The starting design is an 86-residue helical minibinder against succinate dehydrogenase assembly factor 2 from an uncultured Litoreibacter species.

Target: MREEPRHDEPRETRVRRLKLRSMRRGIKEMDLILGGFAAAGLDGLSDADLALYDEMLSENDHDMYAWASGQAAAPDRFAALMAHVVATGGALKR

Starting design: SREREREIMREHAAAYRVFQAKALERVRRAKRAGEPVTAEDVLEVTGEDIEYALALGGVRDRAEIEEIKRVLLARIRPEVERLIAQ

Co-folded model of the target and the binder:
Amino acid sequence: MREEPRHDEPRETRVRRLKLRSMRRGIKEMDLILGGFAAAGLDGLSDADLALYDEMLSENDHDMYAWASGQAAAPDRFAALMAHVVATGGALKR
Amino acid sequence: SREREREIMREHAAAYRVFQAKALERVRRAKRAGEPVTAEDVLEVTGEDIEYALALGGVRDRAEIEEIKRVLLARIRPEVERLIAQ
Repeated sequence: MREEPRHDEPRETRVRRLKLRSMRRGIKEMDLILGGFAAAGLDGLSDADLALYDEMLSENDHDMYAWASGQAAAPDRFAALMAHVVATGGALKR
Repeated sequence: SREREREIMREHAAAYRVFQAKALERVRRAKRAGEPVTAEDVLEVTGEDIEYALALGGVRDRAEIEEIKRVLLARIRPEVERLIAQ
């Protein structure tokens, strides 16, 4: 499921919304990875990187999992962010 | 040291898989296009991705960044080289 970015949204509201979206994914693996990241790292993102994260969460959960696990290459614009997300959330899982 | 390198790989194993997949896809893309590709060029772009990801995680010490890059890229290099040679 996809949501459109909200460009007028205050940062604090966006962070809260993205924390919720991170924890309610369509597959359990993405719940764990994104939920772990949201708890530890989401507040630390710049406004630009927060917007990029918002855009990435609009992608298909199965595609994101393929990127996160290394089964497929992430789109160029998301690769560094996804790597950071899995390092933060994946480390918590391990 | 070898112990430090093992620690770095353990801490960055999940991120490593994302970088590796992108590096190998860059090679595949170039081969499909009939374009020349070198390991050096692929690793340079991958290193930029690693730096950006580390910056997102708050790593600011240049020496630490270069150490992590070196360790991760050393692991990716032989895989890139093998794929180029195929």

All structures and binding changes here are computational predictions, not measurements.

Two binder helices meet an alanine-rich target surface. On helix 1, A15, V18 and F19 gather around target A83, A14 touches target V86, A21 lies against target G70, and K22 forms a salt bridge with target D76. On helix 2, Y52 and A53 cover target A80, Y52 hydrogen-bonds to target D49, and L56 rests against target D49, L81 and H84. Residues belong to the binder unless marked as the target's.

## Trial 1: A15W

A15W on the target: probable large impairment. A15 sits directly against target A83, and with tryptophan there no reliable binding arrangement emerges. The indole ring likely needs more room than this spot offers.

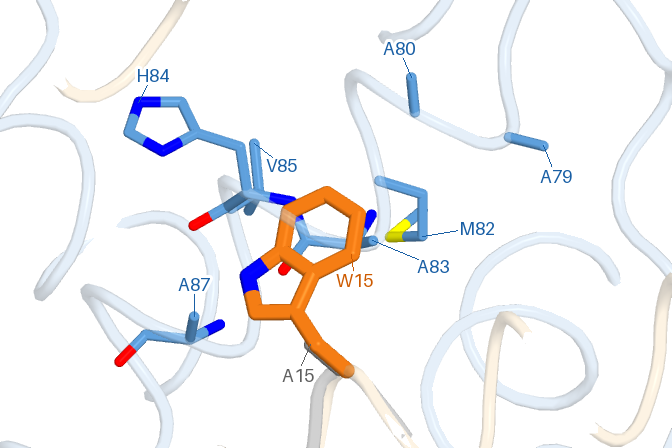
A15W overlaid on the earlier pose near target A83, with the old side chain gray, the new one orange and target residues blue. Only one of the repeated predictions is pictured each time, with dashes for its possible hydrogen bonds; some don't hold up in repeat predictions, and the text doesn't count them.

## Trial 2: A53E and L56I

When introduced into this binder, A53E and L56I are predicted to impair binding severely. The variant cannot be placed with confidence. Forcing a charged glutamate against target A80 is a plausible cause, but the pair does not separate this from reshaping L56.

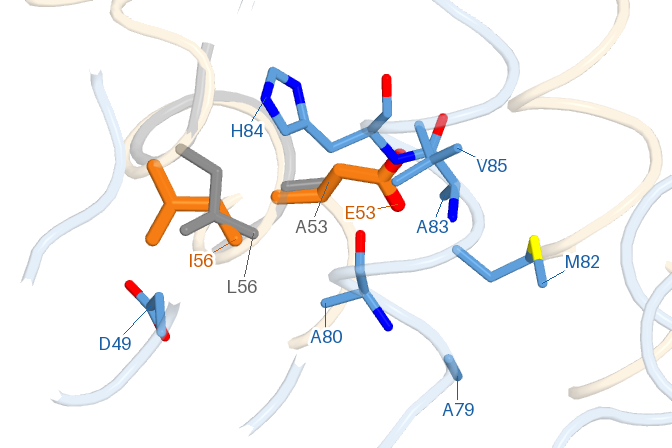
A53E and L56I overlaid on the earlier pose, near target D49, A80 and H84.

## Trial 3: A14P

Variant A14P behaves in the model as a greatly improved binder. Proline keeps alanine's contact with target V86, while K22 gains a hydrogen bond to the backbone of target A74. Proline restricts the backbone and may adjust how helix 1 lies. This variant becomes the running best.

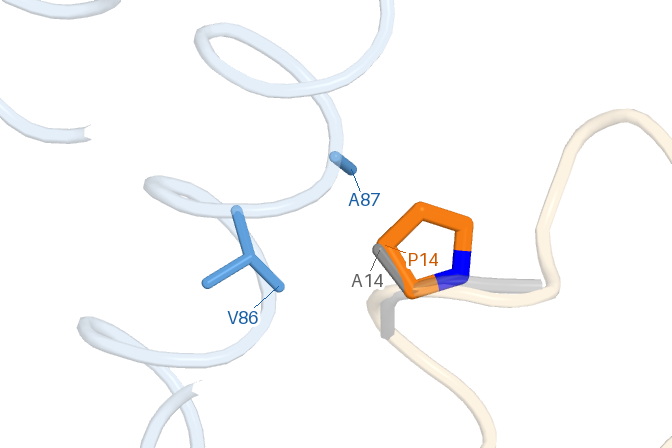
A14P beside target V86 and A87.

## Trial 4: A21W

The prediction for A21W places it far below the running best. A21 lies against target G70, in a loop, whereas the tryptophan variant has no dependable pose. Such a close approach to glycine probably requires a small side chain.

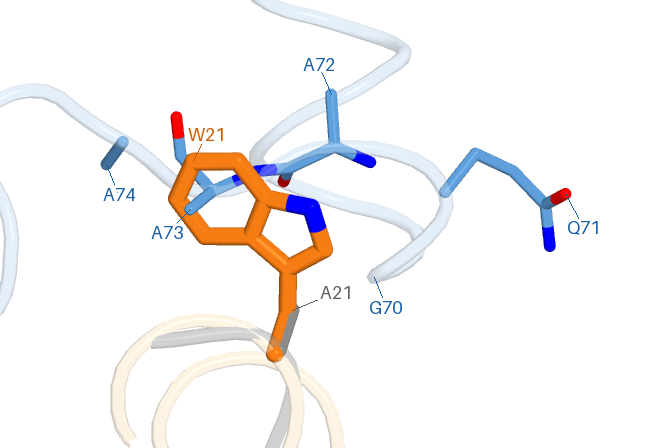
A21W overlaid on the earlier pose, beside the target loop from G70 to A74.

## Trial 5: E40D and R75G

Following E40D and R75G, the complex shows improved predicted binding. Neither position, on helices 2 and 3 respectively, touches the target consistently before or after, and V18 loses its contact with target M82. The contacts do not explain the gain. Both mutations are carried forward.

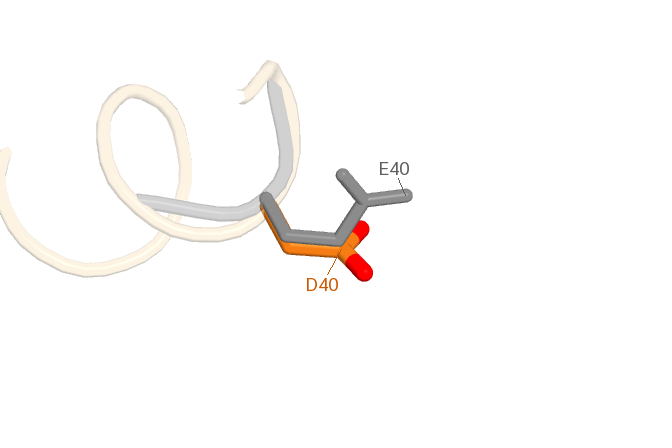
E40D, with no target residue near enough to draw.

## Trial 6: R29Q and A53G

The R29Q and A53G variant is predicted to be a weaker binder than the running best. Glutamine gives up the salt bridge that R29 makes with target D76 in that design. Glycine removes the methyl group resting on target A80 and only grazes target A80 and H84. Either loss could matter.

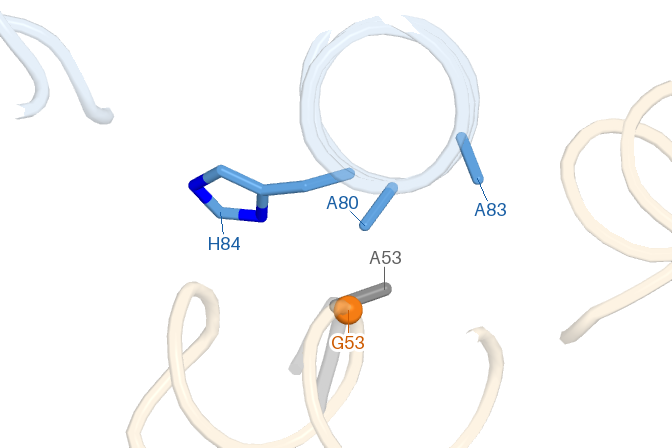
A53G near target A80, A83 and H84.

## Trial 7: D49I

D49I on the target: probable large impairment. The binder's D49 only brushes target A79 and A80, and isoleucine packs against both, but the salt bridge from R29 to target D76 disappears. Added nonpolar contact is evidently not enough in this setting, and the size of the drop remains unexplained.

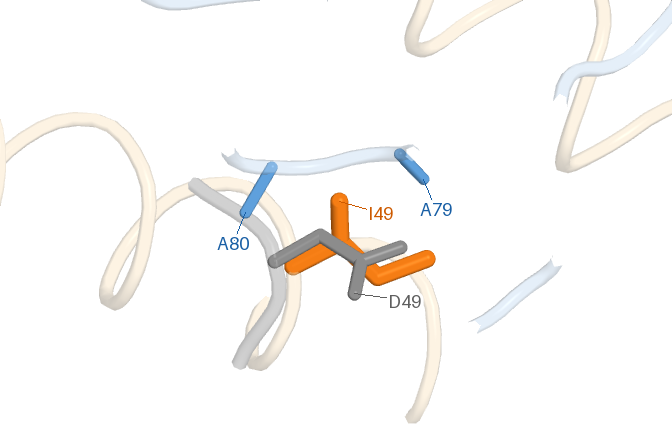
Binder mutation D49I beside target A79 and A80.

## Trial 8: A15V and K22A

Introduced together, A15V and K22A impair predicted binding. Valine still meets target A83. Alanine loses lysine's hydrogen bond to target A74 and salt bridge with target D76, although R26 now pairs with that aspartate and F19 reaches target A79 and A80. Crowding at 15 or the missing lysine could contribute.

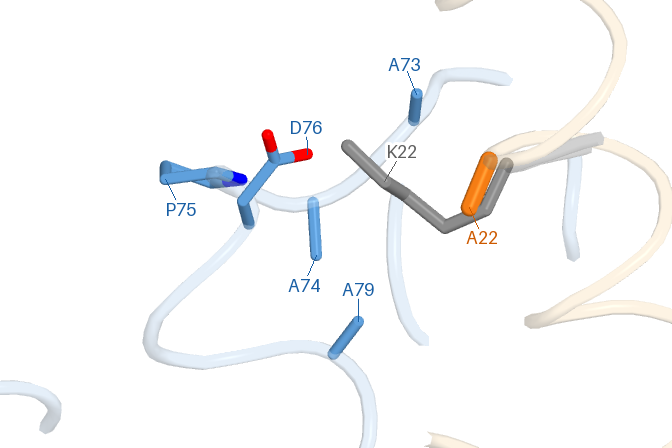
K22A near target A73, A74, D76 and A79.

## Trial 9: Y52L

Variant Y52L behaves as a badly compromised binder in the model. Leucine keeps the contact with target A80 but loses tyrosine's packing and hydrogen bond with target D49. A purely nonpolar side chain seems a poor neighbour for that carboxylate.

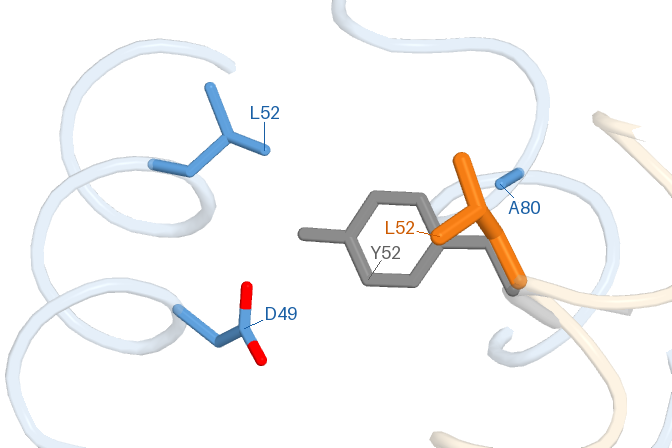
Y52L near target D49, L52 and A80.

## Trial 10: P14K and D49V

Modelling puts P14K with D49V far below the running best. Lysine still touches target V86, and valine adds packing against target A79 and A80, but K22 stops packing against target A73 and A74. Removing proline may undo its earlier benefit, though valine could share the blame.

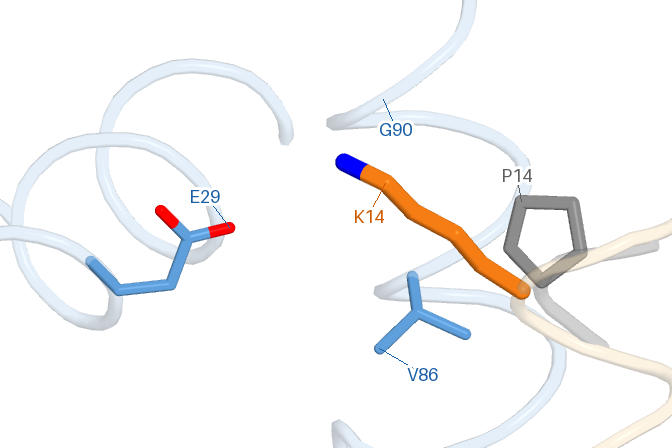
P14K near target E29, V86 and G90.

## Trial 11: D49I and Y52R

Following D49I and Y52R, the complex shows improved computed binding. I49 packs against target A79 and A80, and L56 now reaches target A80 too. R52 keeps that same contact without tyrosine's hydrogen bond, and R29 again loses its salt bridge.

Since D49I alone fares much worse, its effect appears to depend on position 52. Arginine's positive charge may suit nearby target D49, although no salt bridge appears between them. The pair joins the running best.

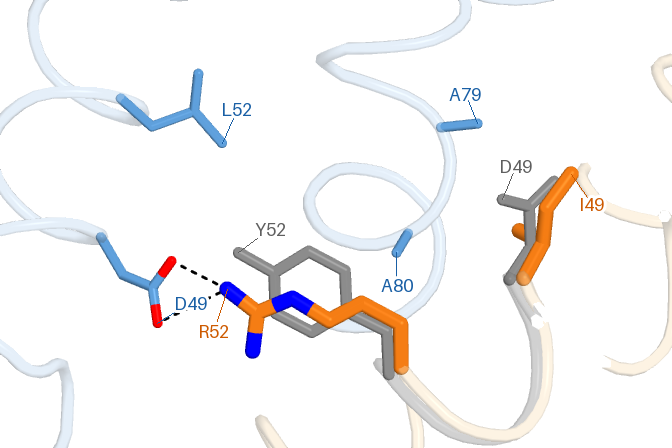
Binder mutations D49I and Y52R near target D49, L52, A79 and A80.

## Trial 12: R17Y and R52K

The R17Y and R52K variant is about equal to the running best in predicted binding. Contacts from 17 to target S69 and from 52 to target A80 both become faint, while V18 regains target M82. Lysine preserves the positive charge, which may matter more than close packing. Neither mutation is kept.

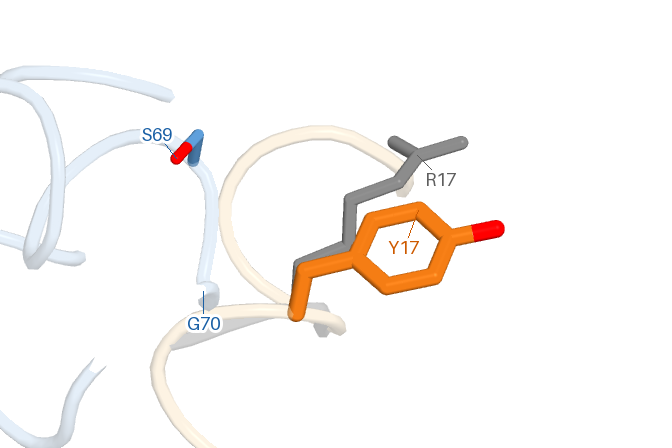
R17Y beside target S69 and G70.

## Trial 13: K22N and L56I

K22N with L56I on the target: probable wash. Asparagine replaces lysine's contacts with a hydrogen bond to target D76, which also gains possibly compensating salt bridges from R26 and R29. Isoleucine retains all of leucine's partners, suggesting that A53E is the greater problem in trial 2. The running best stands.

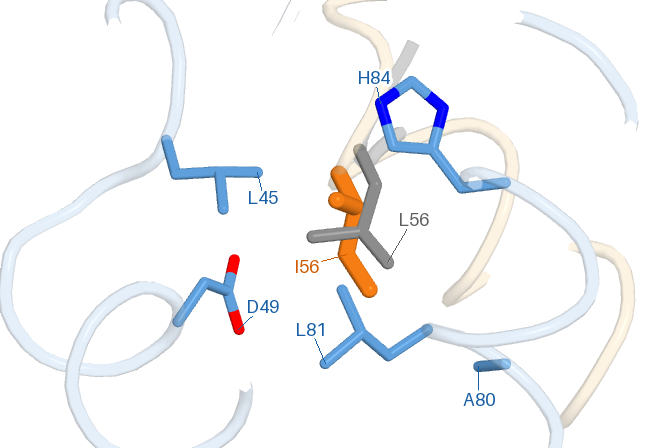
L56I near target D49, A80, L81 and H84.

## Trial 14: K22N and I49D

In this binder, K22N and I49D leave predicted binding essentially unchanged. N22 touches target A73 and hydrogen-bonds to the backbone of target A74, while R26 and R29 pair with target D76. Aspartate gives up most of isoleucine's packing, so that packing looks dispensable in this combination. Neither mutation is retained.

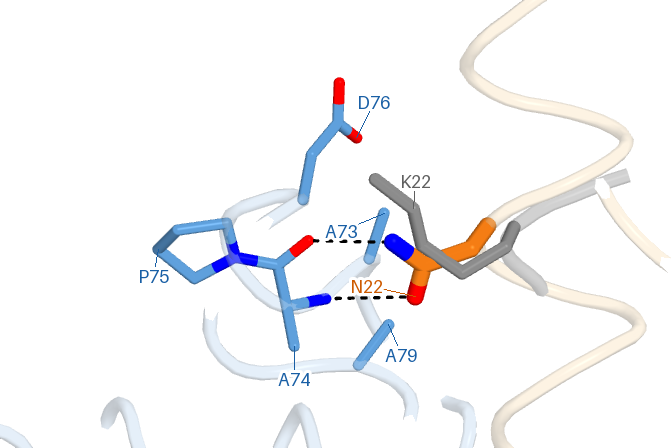
K22N near target A73, A74 and D76.

## Trial 15: R52L

Variant R52L is modelled as a severely compromised binder. Arginine rests against target A80, whereas leucine hardly reaches it. Lysine's contact is similarly faint without a penalty, so losing a polar or charged tip near target D49 is the likelier cause.

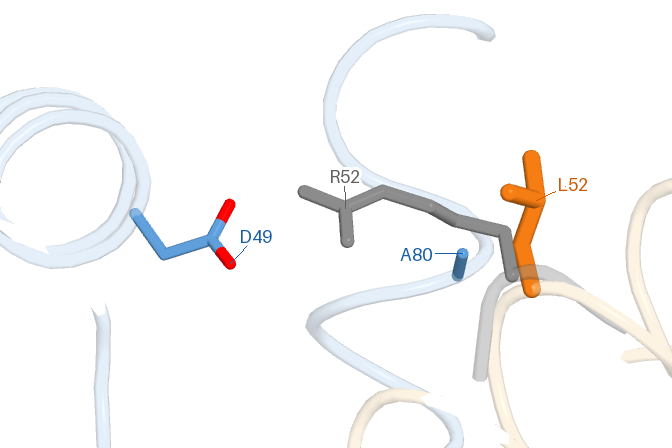
R52L near target D49 and A80.

## Trial 16: E3R and K22A

The computed result for E3R and K22A is about level with the running best. Position 3 has no lasting target contact either way. Alanine loses lysine's polar bonds, but R26 and R29 engage target D76 and may substitute. This hints at A15V as the liability in trial 8, although the backgrounds differ. Neither mutation is kept.

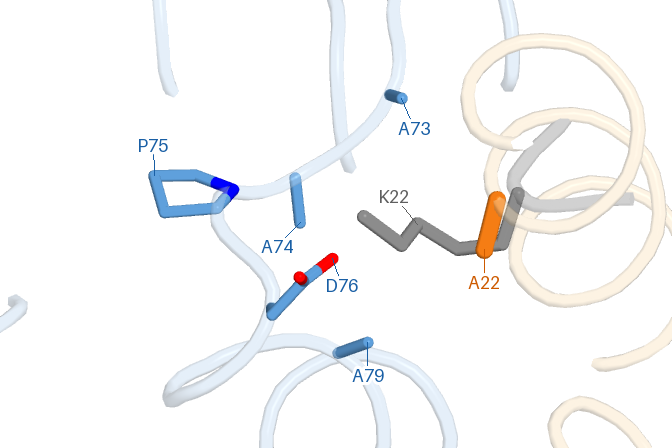
K22A beside target A73, A74, D76 and A79.

## Trial 17: R17K and A53V

After R17K and A53V, predicted binding is roughly unchanged. Lysine keeps the contact with target S69. Valine extends from target A80 to A83 and H84, but I49 loses target A79, and L56 loses target D49 and A80. The gains and losses may cancel, and the running best stands.

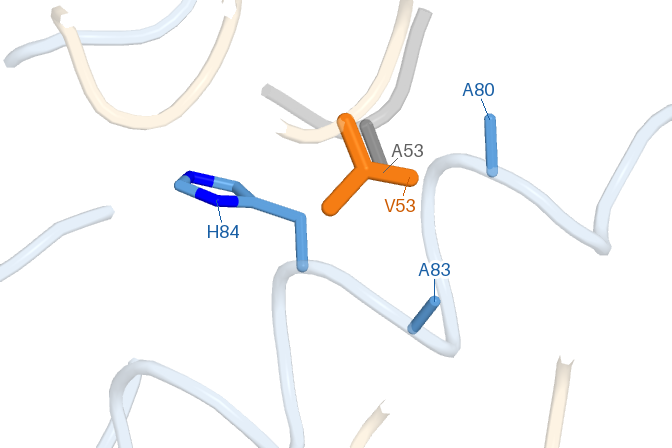
A53V near target A80, A83 and H84.

## Final design

The overall best comes from trial 11 and carries A14P, E40D, D49I, Y52R and R75G. It has a confidently modelled interface and is predicted to bind far better than the start.

Final design: SREREREIMREHAPAYRVFQAKALERVRRAKRAGEPVTADDVLEVTGEIIERALALGGVRDRAEIEEIKRVLLAGIRPEVERLIAQ

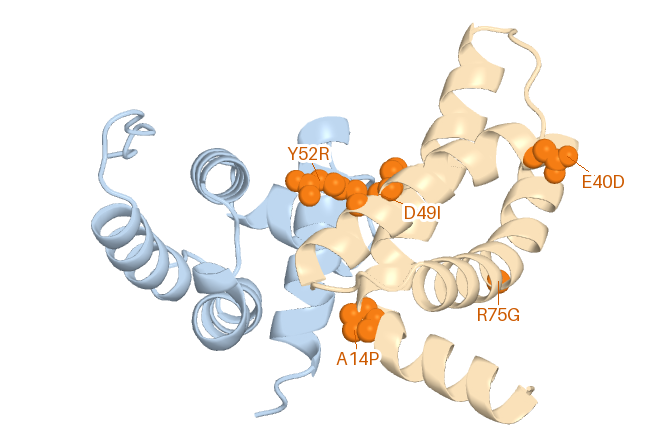
The final complex, with the target pale blue, the binder pale orange and side chains that differ from the start as orange spheres.

## What this target wants

The predictions favor close nonpolar packing around target A83, supplied by A15, V18 and F19, and around target A80, supplied by positions 49, 52, 53 and 56. Alanine suits 15, 21 and 53, with valine at 53 and isoleucine in place of L56 tolerated in paired mutations. Proline at 14, against target V86, is the clearest single gain.

Polar groups are favored near the target's aspartates. Position 52 accepts tyrosine, arginine or lysine near target D49. Target D76 draws a positive partner, usually K22, for which R26 and R29 together appear able to stand in.

The predictions argue against tryptophan at 15 or 21, leucine at 52, and a branched hydrophobic residue at 49 while 52 remains tyrosine. Glutamate and glycine at 53 are also suspect, though neither is tested alone.